Engineer: The target is an acyl-CoA thioesterase from Streptomycetaceae: MTPADAPATAVGTVRRRIEHVDTDASGVVHFSRYVSLLETFVLDHFEEHGAGLARIAELGADLAVTELTVRYRRPGAYRDPIVGEVVVEHVGAARVRVAASLLREETNGSRTELASGTLTFAAVHPTTGGPVPLPPTVRHTLKGITPDAARHDTAAH

The starting design is a 79-residue minibinder: SNEILKGLSKEELVELLIDYYKELLEFPIDEKTRRIAEYYIKYFKEKKENGEDVPDEVVKNALKDMFKFLPKYFVPPQF

Predicted structure:
């Protein structure tokens, strides 16, 4: 556990492991797989709050990534136990910007950041792929879990 | 279509429209579109701050403009 990060983390409950498909011939995570892993933990976070992809689809939309950034810190290896730390930074009418960190859980209980980044999702029509507003229920849910909304939350919707 | 926004109150639509036009300003939009976005943001925020009613026609126009600009600027590449 790193003392600087423990009390402020939004670490998810889902635990995963670096799999063979994530690695290259040297046994370390290929750089492109960090993006997929970060997205996976972001979607886990949405699922945990009732805004997962199945719910979004029920409401007539889908999500597409329009922008991403990734900073690589340390290599991940086959079978590394991993967890995500996710913060919804901004929810607009048609887009959501999310920050995420990929963390390795060490045997002593501390966490090591392997990579971090941001993903911006746009809401799209599931058949045409054209842009749509975020479904209002999803937008409300995600706004309710942003850092600023958590400080000022007075609504239970 | 507007199906996805069905059932929103006028207050919810105004909040959504403020957020939308702020997002629109993040794109490389032309000056006419920028002025439209800035107008709606200022107008709706002032009405909200002053507790004043927003005429239904202004909300309808802002929604019409939003649905015009969505396919023009918010089209993500599919990967």
């Amino acid at each position: 556990m790193t003392p600087a990060d423990a009390p402020a983390t939004a670490v998810g409950t889902v635990r995963r492991r670096i799999e063979h498909v994530d690695t290259d011939a040297s046994g370390v995570v290929h750089f492109s797989r960090y993006v997929s892993l970060l997205e996976t933990f972001v979607l886990d976070h949405f699922e945990e709050h009732g805004a997962g992809l199945a719910r979004i689809a029920e409401l007539g939309a889908d999500l597409a990534v329009t922008e991403l950034t990734v900073r690589y810190r340390r290599p991940g290896a086959y079978r590394d136990p991993i967890v995500g730390e996710v913060v919804v930074e901004h929810v607009g009418a048609a887009r959501v910007r999310v920050a995420a960190s990929l963390l390795r859980e060490e045997t002593n209980g501390s966490r090591t950041e392997l990579a971090s980044g941001t993903l911006t999702f746009a809401a799209v029509h599931p058949t045409t792929g054209g842009p749509v507003p975020l479904p209002p229920t999803v937008r409300h849910t995600l706004k309710g879990i942003t850092p600023d909304a958590a400080r000022h939350d007075t609504a239970a919707h | 279509s507007n199906e996805i926004l069905k059932g929103l109150s006028k207050e919810e639509l105004v909040e959504l429209l403020i957020d939308y036009y702020k997002e629109l300003l993040e794109f490389p939009i032309d000056e006419k579109t920028r002025r439209i976005a800035e107008y709606y943001i200022k107008y709706f925020k002032e009405k909200k701050e002053n507790g004043e009613d927003v005429p239904d026609e202004v909300v309808k126009n802002a929604l019409k403009d939003m649905f015009k600009f969505l396919p023009k600027y918010f089209v993500p590449p599919q990967f």

How does it sit?

Analyst: Every structure and binding outcome here is predicted, and nothing is measured. The binder's I4, L5 and L8, with F67 and L70 from helix 3, cover a proline-rich target loop containing P131, P133, P135 and P136. On binder helix 1, L16 and Y20 meet target A93, while D19 forms salt bridges with target R139 and K143. Binder E23 hydrogen-bonds to the target backbone at A93, A94 and R95 and, like E26, pairs with the charge of R95. Binder F27 and F74 also lie against that arginine, and binder P76 rests on target V124.

Engineer: What does P71Q do in helix 3?

Analyst: Predicted affinity is higher. The proline only grazes target P131, whereas glutamine lies against it and hydrogen-bonds to its backbone. Proline has no hydrogen-bond donor, so the new bond is a plausible cause. This variant becomes the template, the design that mutations are made on and compared with.

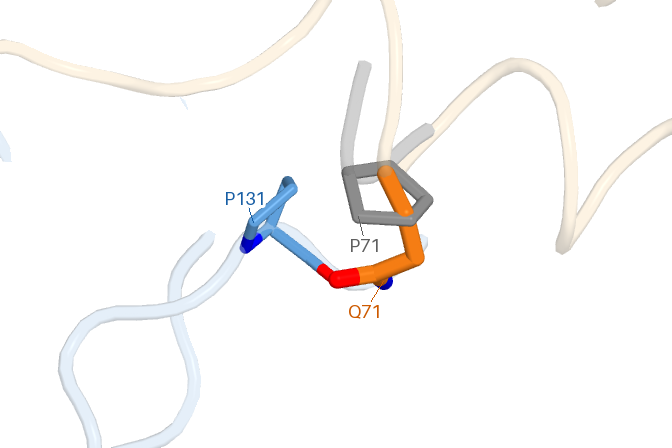
P71Q beside target P131, with the old side chain in gray, the new one in orange and the target in blue. These views use one predicted model apiece and draw its polar contacts as dashes; the text goes by what most predictions agree on, which may be fewer bonds.

Engineer: What about L16D, L70V and P76M together?

Analyst: The predicted effect is strongly negative. In the template, L16 meets target R139, L70 meets target V132 and P133, and P76 meets target V124 and P131. The variant has no reliable placement, so its contacts cannot be read and no single mutation can be blamed.

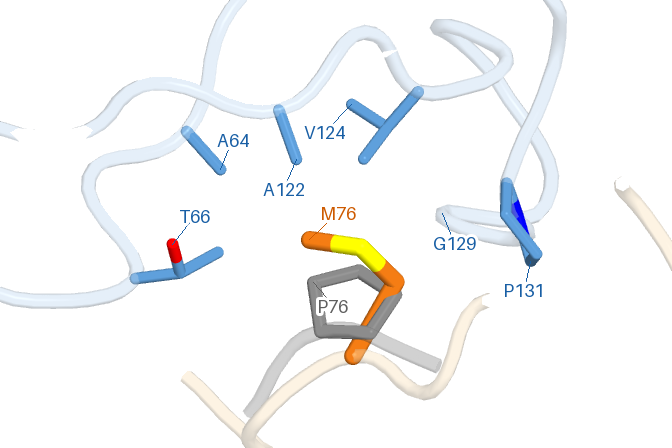
P76M with target T66, V124, G129 and P131.

Engineer: And I4F, in the binder's N-terminal loop?

Analyst: It lowers predicted affinity. Isoleucine fits against target V132, P133 and P135. Phenylalanine keeps V132 but trades the prolines for target G60 and A61. Both side chains are hydrophobic, which suggests that shape and contact with the prolines matter more here than bulk.

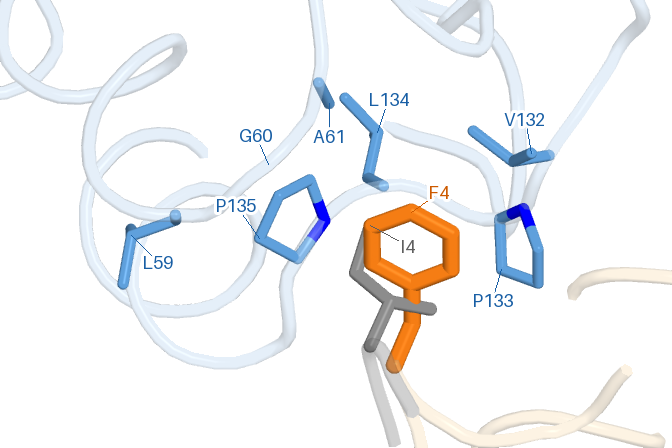
I4F among target G60, A61, V132, P133 and P135.

Engineer: How does E15D in helix 1 fare?

Analyst: Predicted affinity is essentially unchanged, and the template keeps E15. Either acid only brushes target R139, so shortening the side chain while preserving its charge probably disturbs little.

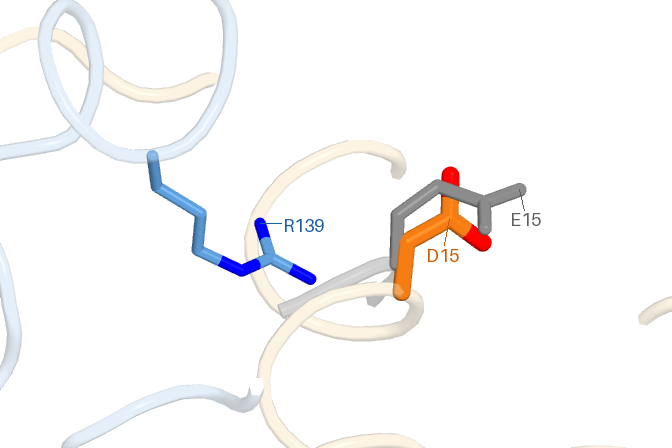
E15D near target R139.

Engineer: What happens with L5W?

Analyst: Predicted affinity is much lower. Leucine in this binder loop rests on target P133 and P136, while tryptophan hardly reaches P133 and loses P136. Binder E23 also loses its packing against target A94. The large, rigid indole apparently cannot settle where leucine does.

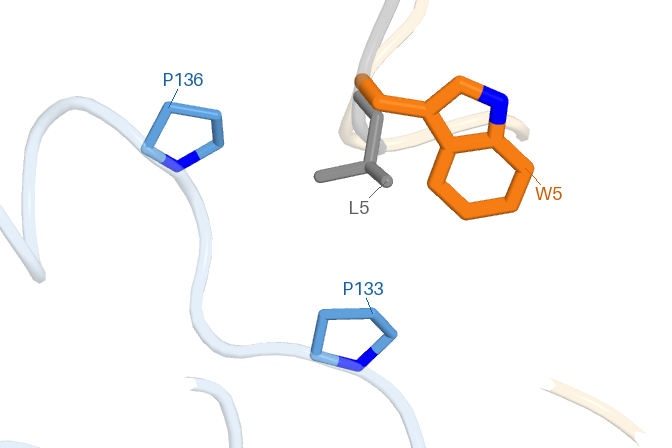
L5W beside target P133 and P136.

Engineer: And F74V, in the loop after helix 3?

Analyst: That has a large negative predicted effect. Phenylalanine spans target A94, R95 and P131, but valine makes no lasting contact. Elsewhere, binder I4 loses target P133 and binder P76 loses target V124. Valine seems too short to bridge these stretches of the target, and the wider fit may loosen as a result.

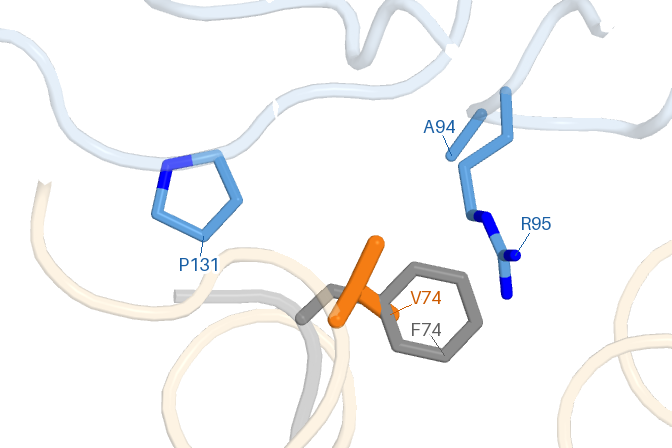
F74V with target A94, R95 and P131.

Engineer: Suppose L5V, E26K and F27Q are combined.

Analyst: Predicted affinity ends up far lower. The template has L5 against target P133 and P136, E26 paired with target R95, and F27 alongside that arginine. The variant cannot be positioned with confidence. Lysine could repel R95, and the other mutations remove nonpolar surface, but their effects cannot be separated.

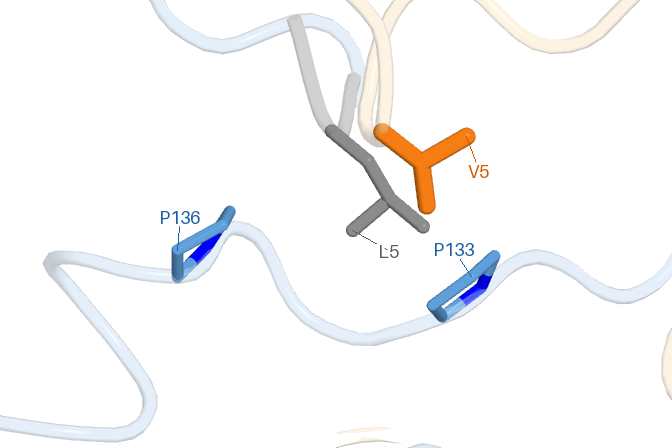
L5V next to target P133 and P136.

Engineer: What does I4Q give?

Analyst: A negative predicted effect. Glutamine still touches target V132 and adds a hydrogen bond to the backbone of target G60, but it gives up P133 and P135. Phenylalanine loses the same prolines, so both variants suggest that contact near G60 does not make up for leaving them.

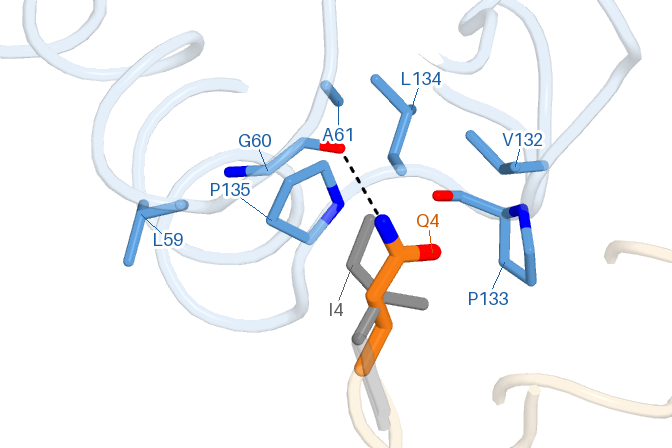
I4Q among target G60, V132, P133 and P135.

Engineer: How about L70E, Q71K and P76E?

Analyst: Together they make predicted affinity much lower. E70 leaves target V132 and P133 for A94, P131 and a salt bridge with R95. K71 stays against target P131 without the hydrogen bond, and E76 loses the proline's hold on target V124 and P131. The binder shifts, and its E23 loses the bond to target A93. Adding charges along this largely nonpolar surface probably costs more than the salt bridge returns, though no mutation is isolated.

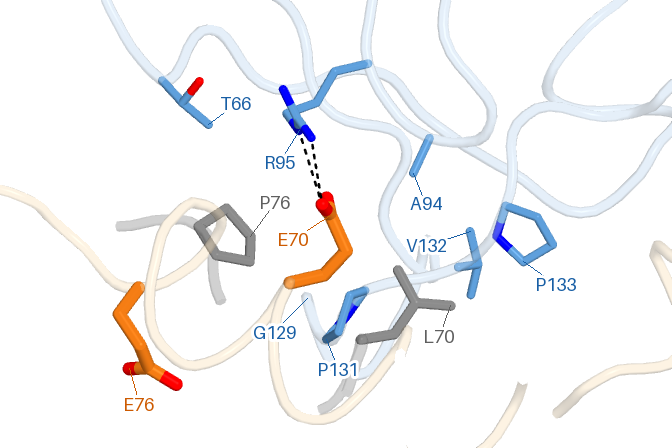
L70E and P76E with target T66, A94, R95, P131, V132 and P133.

Engineer: What if I4F comes with E26K and Q78Y?

Analyst: The predicted effect is heavily negative, and no dependable binding arrangement emerges. I4F is already unfavorable alone, E26K removes an acid paired with target R95, and binder Q78 starts out only skimming target G129. The larger drop hints that E26K or Q78Y adds harm, without showing which.

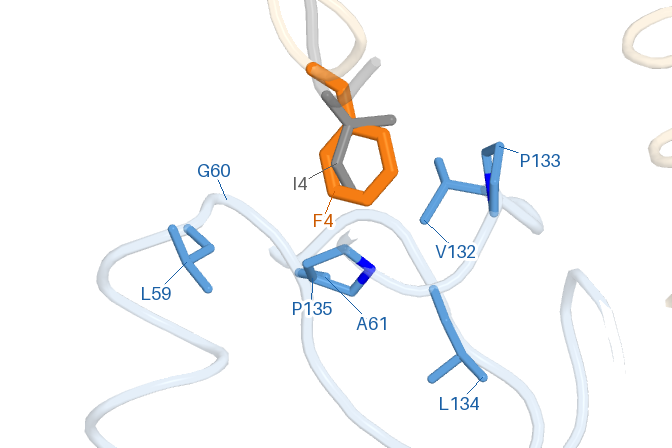
I4F near target G60, V132, P133 and P135.

Engineer: And E23R alone, in helix 1?

Analyst: Predicted affinity is far lower, with no trustworthy pose. Glutamate accepts hydrogen bonds from the target backbone at A93, A94 and R95 and pairs with the R95 side chain. Arginine cannot accept those bonds and brings a like charge toward R95, which likely explains the loss.

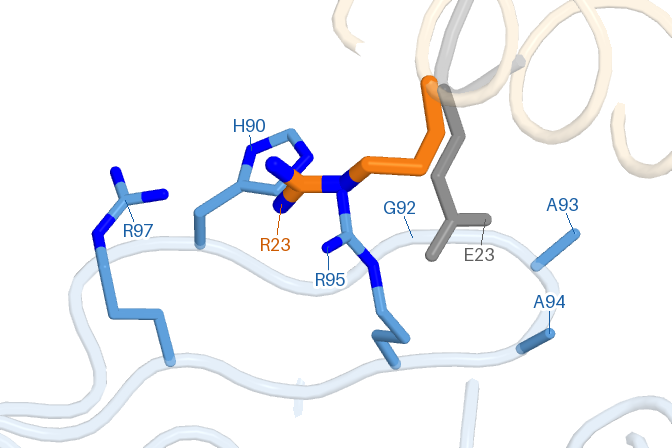
E23R laid onto the template's pose, with target H90, G92, A93, A94, R95 and R97.

Engineer: What does L70I do in helix 3?

Analyst: Its predicted effect is strongly negative. Leucine touches target V132 and P133, and isoleucine keeps both while adding P131, so the contacts do not explain the result. Branching next to the backbone may suit this helix less well, but that is conjecture.

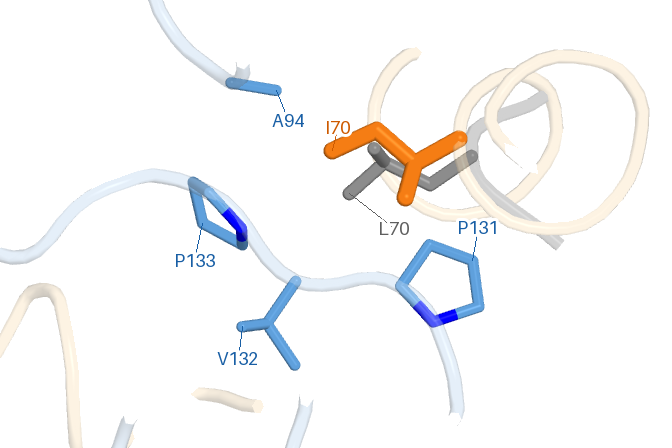
L70I beside target A94, P131, V132 and P133.

Engineer: How do N2H, L16V and F74I fare together?

Analyst: They leave predicted affinity much lower. Binder position 2 has no stable contact either way. V16 only grazes target A93 and R139, where leucine rests against R139. I74 keeps target R95 but loses A94 and P131. That resembles F74V and points to a need for the ring's reach, although the other mutations may contribute.

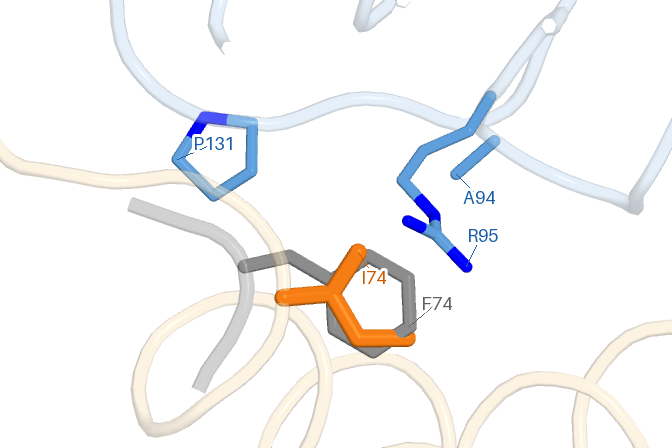
F74I with target A94, R95 and P131.

Engineer: What about E23D?

Analyst: The predicted effect is positive, and E23D joins P71Q in the template. Aspartate gives up glutamate's bonds to the target backbone, keeps the salt bridge with target R95, and gains packing and a hydrogen bond with target H90. Binder L70 picks up target P131, while binder F74 loses R95. Taken with E23R, this suggests that the site favors negative charge, and that the shorter acid is better placed between H90 and R95.

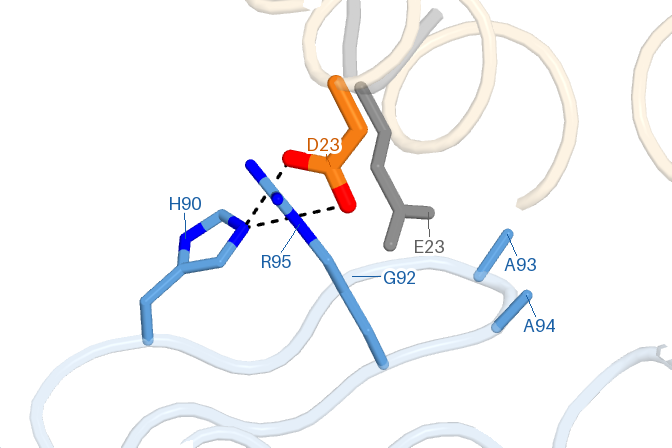
E23D with target H90, G92, A93, A94 and R95.

Engineer: And E15D, L16I and Y20F, all in helix 1?

Analyst: Predicted affinity is higher, and all three enter the template. D15 still just brushes target R139. I16 keeps R139 but drops leucine's contact with target A93, and F20 lies against A93 as tyrosine does. These contacts offer no clear explanation. Removing a hydroxyl beside a nonpolar alanine could help, and E15D is neutral alone in the earlier template, but neither L16I nor Y20F is isolated.

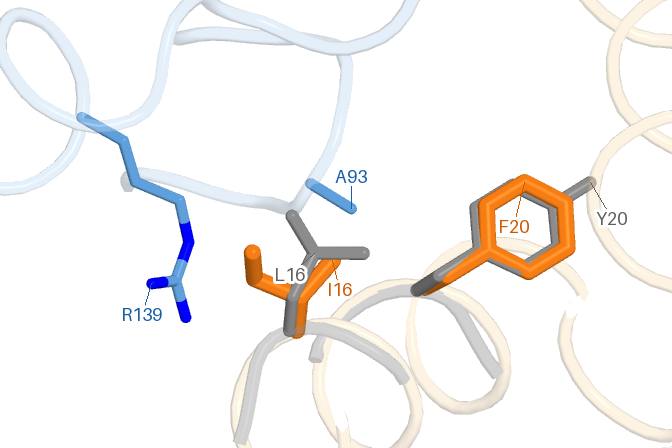
L16I and Y20F beside target A93 and R139.

Engineer: What comes of I4F, D23E and Q71K?

Analyst: Lower predicted affinity, so the template stands. F4 again leaves target P133 and P135 for G60, and binder L5 loses P133 too. E23 regains its bonds to the target backbone but lacks the H90 bond and the R95 salt bridge. K71 scarcely meets target P131 and loses the hydrogen bond. Any of these losses could contribute.

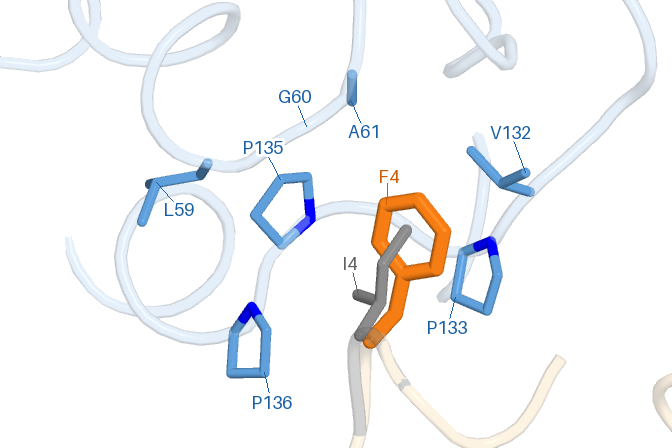
I4F with target G60, V132, P133, P135 and P136.

Engineer: Which design is best overall?

Analyst: The one carrying E15D, L16I, Y20F, E23D and P71Q. Its predicted affinity is much higher than the starting design's, and its interface is modelled with confidence. Its sequence is: SNEILKGLSKEELVDILIDFYKDLLEFPIDEKTRRIAEYYIKYFKEKKENGEDVPDEVVKNALKDMFKFLQKYFVPPQF

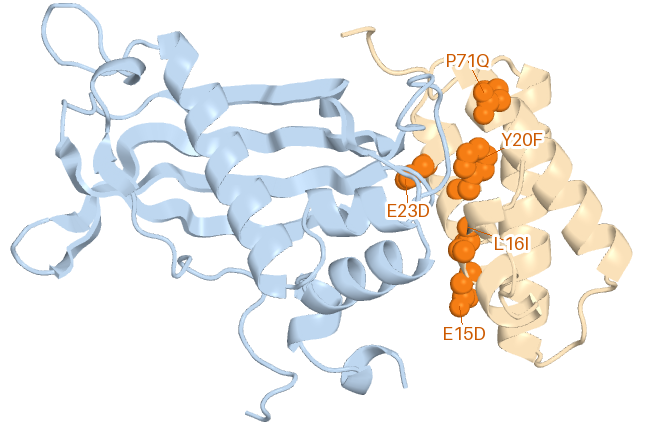
The final complex, with the target in pale blue, the binder in pale orange and side chains that differ from the start as orange spheres.

Engineer: So what does this target want from a binder?

Analyst: The predictions favor closely fitted nonpolar side chains along the target's proline-rich loop, especially binder I4, L5 and L70, with L8 and F67 also in contact. They favor Q71 for a hydrogen bond to the backbone of target P131, and the ring of F74 to span target A94 and P131.

Near target H90 and R95 they favor an acid at binder position 23, preferably aspartate. Binder D19 and E26 also pair with the target's basic residues, though D19 is never varied and E26 changes only in combinations. Binder I16 and F20, favored as part of a group, supply nonpolar contact with target R139 and A93.

The predictions argue against arginine at binder position 23, phenylalanine or glutamine at 4, tryptophan at 5, isoleucine at 70, a smaller aliphatic residue at 74, and charging 70, 71 and 76 together. Along the target's prolines, side-chain shape appears to matter as well as hydrophobicity.